User: Which surface of the target, a phosphoesterase from Calditrichota, does this 66-residue minibinder cover?

Target: MKVGLISDTHGYLAPEVFSIFEGVELILHAGDIGNEQVIAELSAIAPVKAVYGNSDRFPLVSRYKRMNFFRLQKFYVCLTHIVSSPKTFAFQLFKMDKNVDVVIFGHTHRAEQARFKDILFVNPGSASQPRYGKAKSVAIMVVSNENIKVDFKYF

Starting binder: QFISLLRRMYRNNRPLFRQFLRERLEAREEFYRRYRGRSGFGYEFEERFNDFMHEFMREFFRRHFQ

Modelled complex:
């Protein structure tokens, strides 16, 4: 299962995303969407699951949750905007009795992945507003019965 | 409303979808040109922008899907 990971669009969907996400079956937007047109345009590619971020306003904050949990095949996924640290967030998930396999997040505008215990943390970076001197980014997540693989796409 | 038409273009008419993306960029640039020097930030500016882009979408689809 091929999944597009995108975050921190801030109201602009770069045209490169339509080529990069060709063939994805699902898109996860980790917040700071900016406006509804971003979601509408992504929906032309594939179904979209999204959360709102700290810069999102009405009506986005009334249409989307702050945090979303769902399964992709055998894997339990948490989609959220802010993760201060993998260790702290893993402890919060444990207190919530959530056995999560992967956390997709944003906020920092930095493409990165890390493991803490058995949880994979993935930030696709910002598709519109990268940190100074860095490229815009998204990620492709391939979910199989055996594993999850993440590939960052810079543009 | 526009999602189904966007999806049809993206999946079934990539030349038209690329034209949509080009005209979308031109429309955004035209909006900023019209509002240059009319410094409005915050909620009202965003509402005017969204209305302008919604009208662009309506006009584009009327031309190509009638």
């Amino acid at each position: 299962m091929k999944v597009g990971l995108i975050s921190d669009t801030h109201g602009y969907l770069a045209p490169e995303v339509f080529s990069i996400f060709e063939g994805v079956e699902l898109i996860l937007h980790a917040g700071d969407i900016g406006n509804e047109q971003v979601i509408a345009e992504l929906s032309a590619i594939a179904p979209v699951k999204a959360v709102y971020g700290n810069s999102d306003r009405f009506p986005l904050v009334s249409r989307y949750k702050r945090m979303n949990f769902f399964r992709l095949q055998k894997f339990y996924v948490c989609l959220t905007h802010i993760v201060s640290s993998p260790k702290t967030f893993a402890f919060q998930l444990f207190k919530m009795d959530k056995n999560v396999d992967v956390v997709i997040f944003g906020h920092t505008h930095r493409a990165e992945q890390a493991r803490f215990k058995d949880i994979l943390f993935v930030n696709p970076g910002s598709a519109s507003q990268p940190r100074y001197g860095k490229a815009k980014s998204v990620a492709i997540m391939v979910v199989s019965n055996e594993n999850i693989k993440v590939d960052f796409k810079y543009f | 409303q526009f999602i189904s038409l966007l999806r049809r273009m993206y999946r079934n008419n990539r030349p038209l979808f690329r034209q949509f993306l080009r005209e979308r960029l031109e429309a955004r640039e035209e909006f900023y040109r019209r509002y240059r020097g009319r410094s409005g930030f915050g909620y009202e500016f965003e509402e005017r922008f969204n209305d302008f882009m919604h009208e662009f979408m309506r006009e584009f689809f009327r031309r190509h899907f009638q």

Expert: It covers a patch of helices and loops, including the target's Tyr12, Pro15, Phe18 and Glu22, much of the helical stretch from Ala40 to Ile45, and Arg57. The binder has three helices, and the first two make most of the starting contacts. All structures and binding effects here are computed rather than measured, so they may be mistaken.

User: What does R28I do in the binder's second helix?

Expert: Arg28 rests against the target's Tyr12, in a loop. Isoleucine is predicted to be severely damaging. The variant cannot be placed on the target with confidence, perhaps because a short, branched side chain cannot lie along the ring as arginine can. The starting design remains the running best.

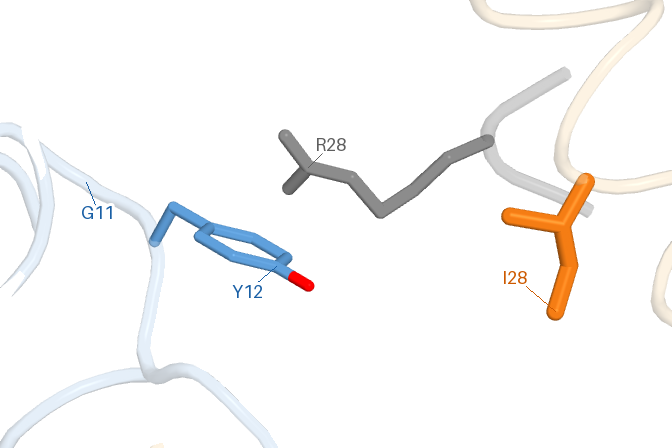
R28I is overlaid on the earlier pose near target Gly11 and Tyr12, with the old side chain gray, the new one orange and target residues blue. The close-ups each come from a single predicted structure, whose polar contacts are dashed; only those that persist from model to model count as bonds in the text.

User: What about F17I, in the same helix?

Expert: The binder's Phe17 meets the target's Phe18. This mutation is predicted to diminish binding and is dropped. Isoleucine still touches Phe18, and binder Phe20 and Tyr43 gain contacts with target Glu41 and Phe58, respectively. Those gains apparently do not make up for losing the pairing of two aromatic rings.

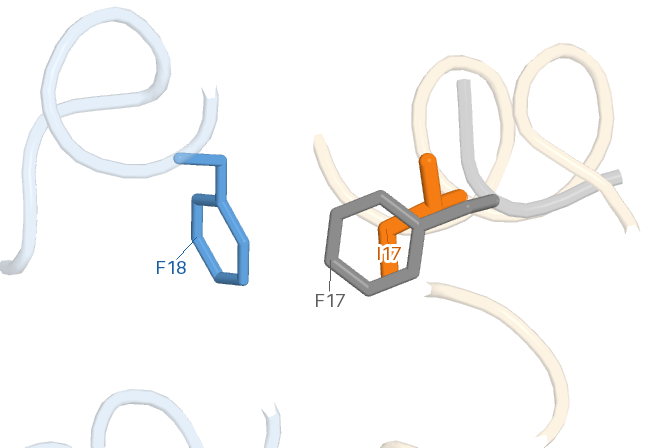
F17I is shown beside target Phe18.

User: How does I3L fare in the first helix?

Expert: Ile3 sits against the target's Ala40 and Ser43. Leucine is predicted to be deleterious, so isoleucine stays. Both side chains touch the same residues, and the contacts do not explain the difference.

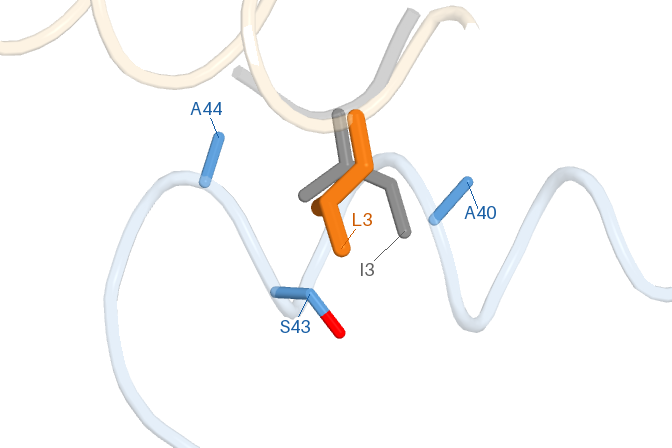
I3L appears with target Ala40, Ser43 and Ala44.

User: And Y43R, in the third helix?

Expert: Tyr43 has no consistent contact with the target. Arginine is predicted to boost binding, and this variant becomes the running best. The new side chain lies against the target's Arg57, bringing two positive charges close. Arginines can stack their flat ends, and the binder's Glu46, which forms a salt bridge with Arg57, may ease the repulsion.

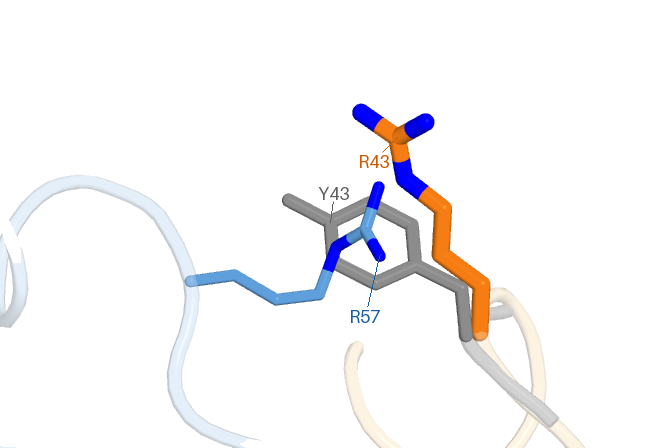
Y43R is shown by target Arg57, with the old binder laid onto the new pose.

User: What happens with F20Y?

Expert: Phe20, in the second helix, only grazes the target's Glu41. The mutation is predicted to be beneficial and joins Y43R in the running best. Tyr20 both leans on Glu41 and hydrogen bonds to it. The added hydroxyl probably gives that acidic residue a polar partner that a bare ring cannot supply.

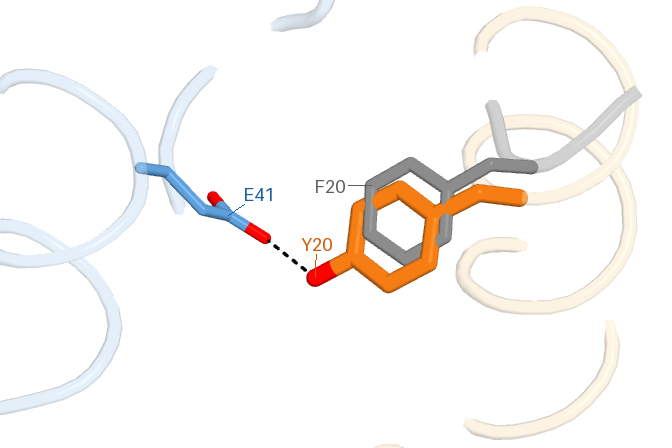
F20Y is drawn next to target Glu41.

User: What is the effect of Y10R?

Expert: Tyr10, in the first helix, nestles against the target's Phe18, Ala44 and Ile45 and hydrogen bonds to the backbone of Phe18. Arginine is predicted to be very harmful and is not kept. It retains the backbone bond and the Ile45 contact and adds a salt bridge to target Glu22, while binder His54 gains a hydrogen bond to target Gln37. Packing against Phe18 and Ala44 disappears, however, which suggests that covering this nonpolar patch matters more than the added polar links.

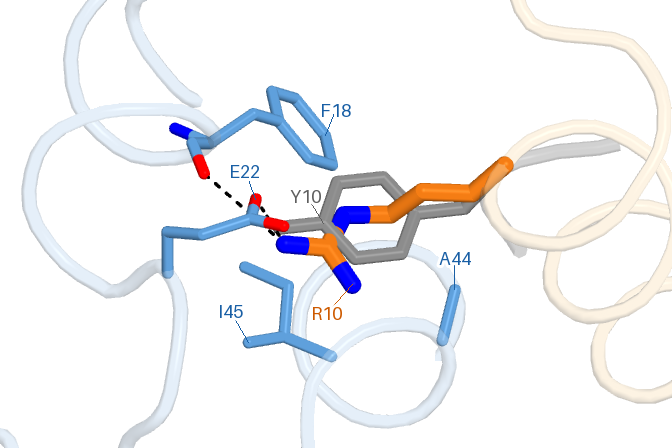
Y10R is shown among target Phe18, Glu22, Ala44 and Ile45.

User: How about L21Y?

Expert: In the running best, Leu21 of the second helix touches the target's Phe18. Tyrosine is predicted to diminish binding sharply, so leucine stays. No reliable bound arrangement emerges, leaving no contacts to interpret, though the larger ring may simply not fit.

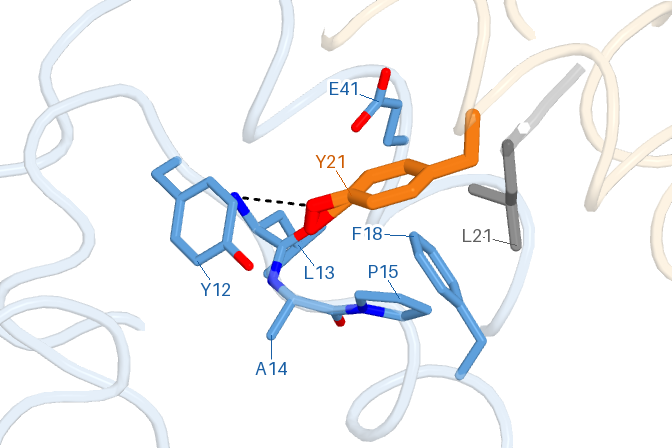
L21Y appears with target Tyr12, Leu13, Ala14, Pro15, Phe18 and Glu41.

User: And L21F?

Expert: This replaces the same leucine beside target Phe18 with a ring lacking the hydroxyl. It is predicted to be highly deleterious and is set aside. Phe21 reaches the target's Pro15, Phe18 and Glu41, and binder Phe17 picks up target Ala44. Yet in the third helix, Arg43 and Asn50 stop packing against target Arg57 and Asn35. The extra bulk may shift the binder, trading distant contacts for local ones.

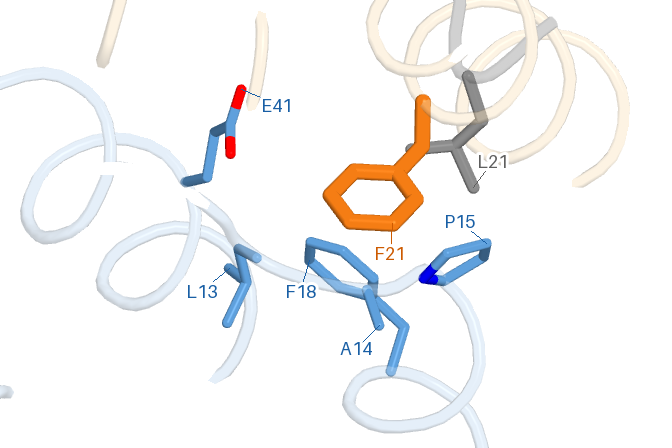
L21F is drawn with target Leu13, Ala14, Pro15, Phe18 and Glu41.

User: What does F17S do?

Expert: It puts a small polar residue where the binder's Phe17 meets the target's Phe18. The change is predicted to be very damaging, and the running best stands. The variant has no dependable placement on the target. Serine offers much less nonpolar surface than isoleucine, which may be why it fares worse still.

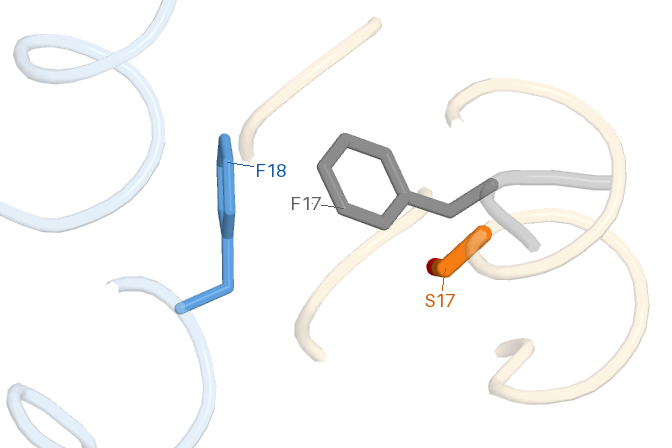
F17S is shown next to target Phe18.

User: How does Y10M turn out?

Expert: Tyr10 covers the target's Phe18, Ala44 and Ile45 and bonds to the Phe18 backbone. Methionine is predicted to diminish binding greatly and is discarded. It touches Phe18 and Ala44 but loses Ile45 and the hydrogen bond, and binder Glu46 loses its salt bridge to target Arg57. A slender, flexible chain seems a poor substitute for a broad ring, even when it is hydrophobic.

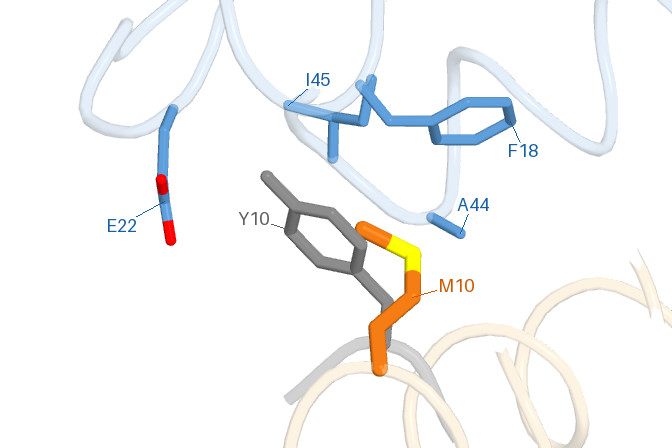
Y10M appears among target Phe18, Glu22, Ala44 and Ile45.

User: What about M57L, in the third helix?

Expert: Met57 lies against the target's Gln37. Leucine is predicted to be harmful, so methionine remains. The contact with Gln37 survives, leaving no evident cause for the decline.

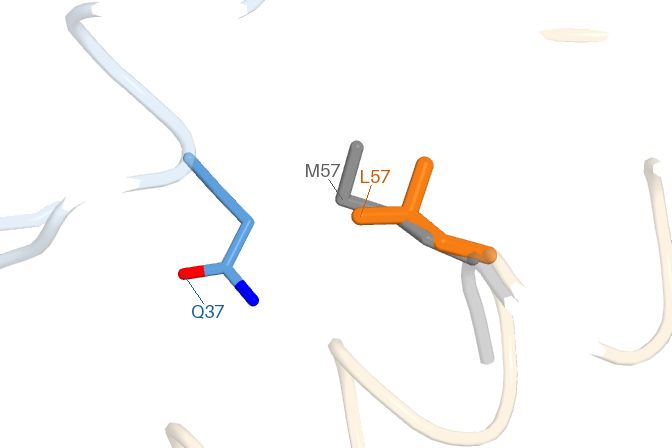
M57L is shown beside target Gln37.

User: And F49Y, in that same helix?

Expert: Phe49 just brushes the target's Gly11. Tyrosine is predicted to be advantageous, and the running best now carries Y43R, F20Y and F49Y. Tyr49 makes only glancing contact with target Gly11, Tyr12 and Asn35, while binder Arg24 stops packing against Tyr12. A hydroxyl may suit these partly polar loops, but such light contacts do not establish a reason.

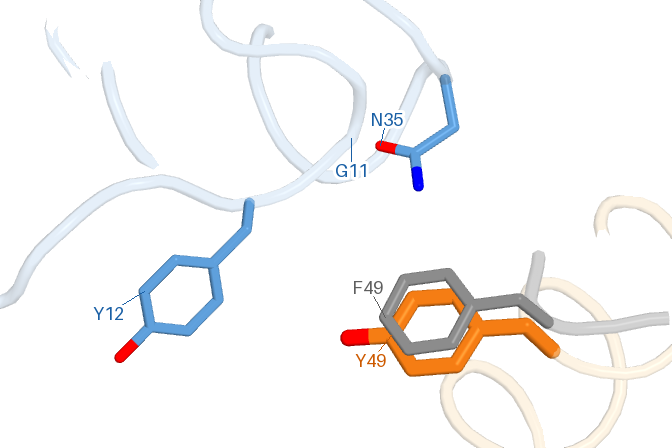
F49Y is drawn with target Gly11, Tyr12 and Asn35.

User: What does Y10R do in this new background?

Expert: Tyr10 still has its backbone bond to target Phe18 and its packing with Phe18, Ala44 and Ile45. Again arginine is predicted to be strongly deleterious, and it is left out. It keeps only the Ile45 contact and forms the salt bridge to target Glu22, which apparently cannot compensate for the missing ring.

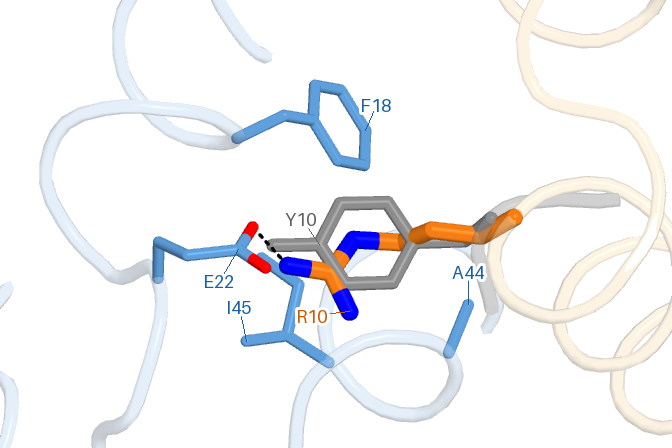
Y10R is pictured with target Phe18, Glu22, Ala44 and Ile45.

User: How does R28K fare?

Expert: Arg28 lies along the target's Tyr12. Lysine is predicted to be neutral, so the running best is unchanged. Lys28 maintains the contact, and binder Arg24 regains its own with Tyr12. Another long, positively charged side chain seems able to do the same job.

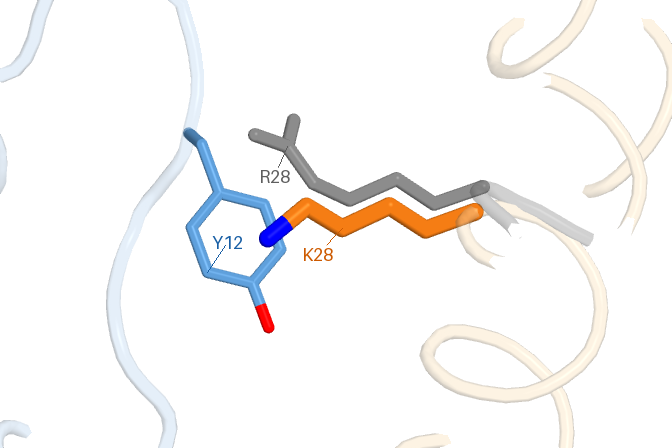
R28K is shown beside target Tyr12.

User: What happens with I3V?

Expert: Ile3 touches the target's Ala40 and Ser43. Valine is predicted to be tolerated, with no clear gain, and is not carried forward. It keeps both contacts. Valine and isoleucine branch at the first side-chain carbon, whereas leucine branches farther out, so shape may matter more than size here.

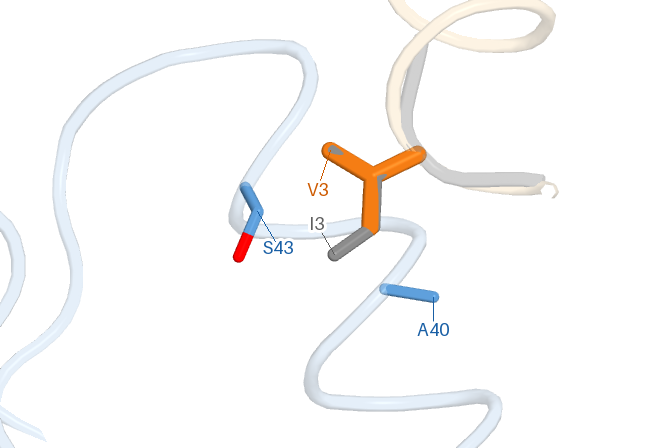
I3V appears with target Ala40 and Ser43.

User: And Y10F?

Expert: This removes the hydroxyl from Tyr10, which bonds to the target's Phe18 backbone and covers Phe18, Ala44 and Ile45. The mutation is predicted to be harmless but no improvement, so tyrosine stays. Phe10 loses the hydrogen bond and preserves all the packing. Taken with arginine and methionine, this points to the ring as the important part.

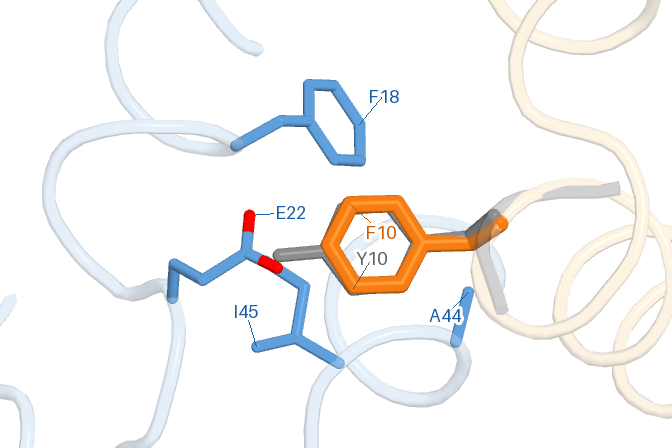
Y10F is drawn among target Phe18, Glu22, Ala44 and Ile45.

User: What does L21F do with F49Y present?

Expert: Leu21 still rests on the target's Phe18. Phenylalanine is once more predicted to be severely harmful and is dropped. It touches target Pro15 and Phe18, but binder Arg43 and Asn50 again lose their packing with target Arg57 and Asn35. The repetition supports the idea that a ring here unseats the third helix.

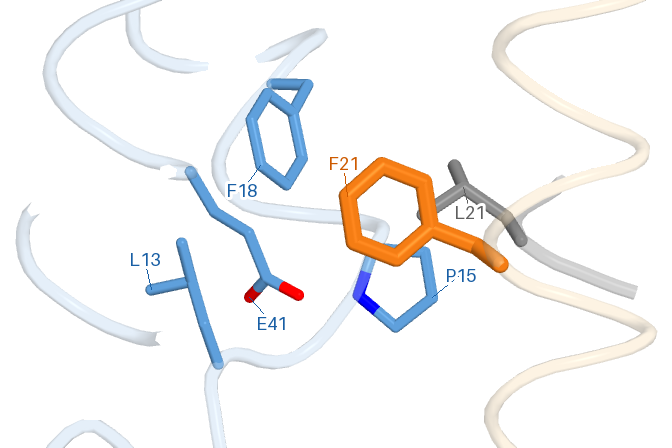
L21F is shown with target Leu13, Pro15, Phe18 and Glu41.

User: How about R28V?

Expert: Arg28 has the target's Tyr12 as its partner. Valine is predicted to diminish binding substantially, and arginine is retained. Val28 makes no lasting contact with the target, probably because it is too short to reach the ring.

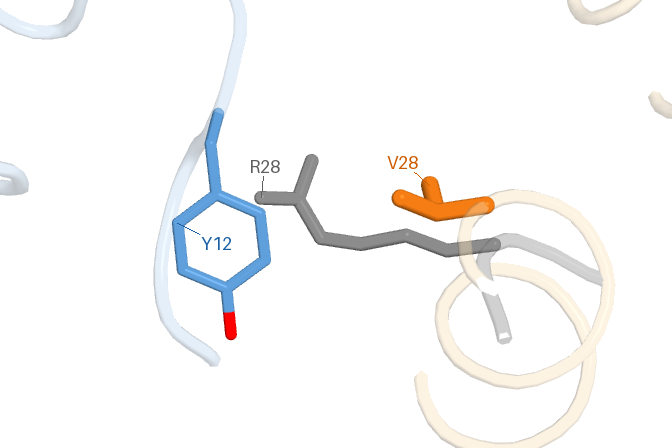
R28V appears near target Tyr12.

User: And R28E?

Expert: This reverses the charge of the binder residue lying against target Tyr12. It is predicted to be highly damaging, leaving the running best as it is. Glu28 still touches Tyr12, so contact alone seems insufficient. The face of an aromatic ring attracts positive charge, which could explain why lysine substitutes for arginine while glutamate, valine and isoleucine do not.

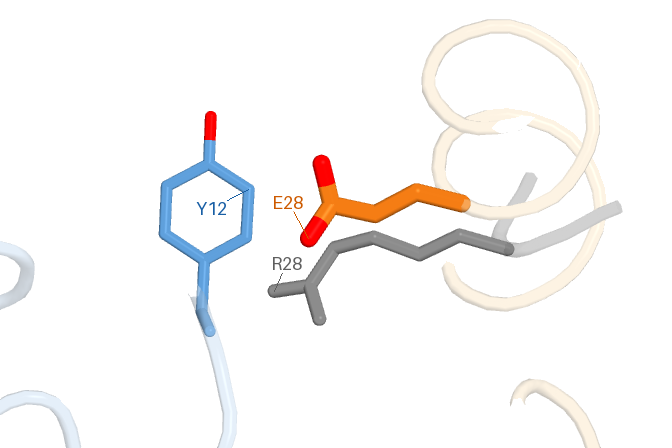
R28E is drawn beside target Tyr12.

User: Which design is best overall?

Expert: It is the variant combining Y43R, F20Y and F49Y. Together these mutations are predicted to boost binding greatly over the start, and the interface is modelled with confidence.

Final binder: QFISLLRRMYRNNRPLFRQYLRERLEAREEFYRRYRGRSGFGREFEERYNDFMHEFMREFFRRHFQ

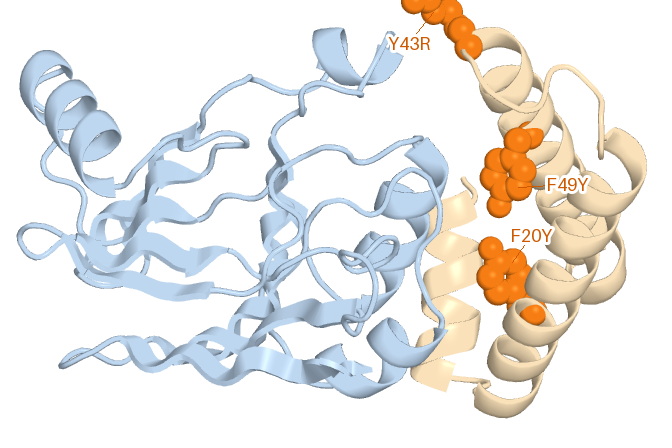
The whole final complex is shown with the target pale blue, the binder pale orange and the side chains that differ from the start as orange spheres.

User: What does this target want from a binder?

Expert: The predictions favor a closely fitted nonpolar center around the target's Phe18. That means tyrosine or phenylalanine at binder position 10, also covering target Ala44 and Ile45, with phenylalanine at 17 and leucine at 21. They also favor arginine or lysine at binder position 28 against target Tyr12, isoleucine or valine at 3, and methionine over leucine at 57.

Around that center, they favor polar side chains on the binder: Tyr20 bonding to target Glu41, Arg43 alongside target Arg57, and Tyr49 near the loops. The binder's Arg14, Arg24 and Glu46 form modelled salt bridges with target Glu22, Glu41 and Arg57, respectively, though no variant tests them directly.

The changes to avoid, according to the predictions, are removing the ring at binder position 10 or 17, introducing one at 21, using leucine at 3, and placing a short nonpolar or an acidic side chain at 28.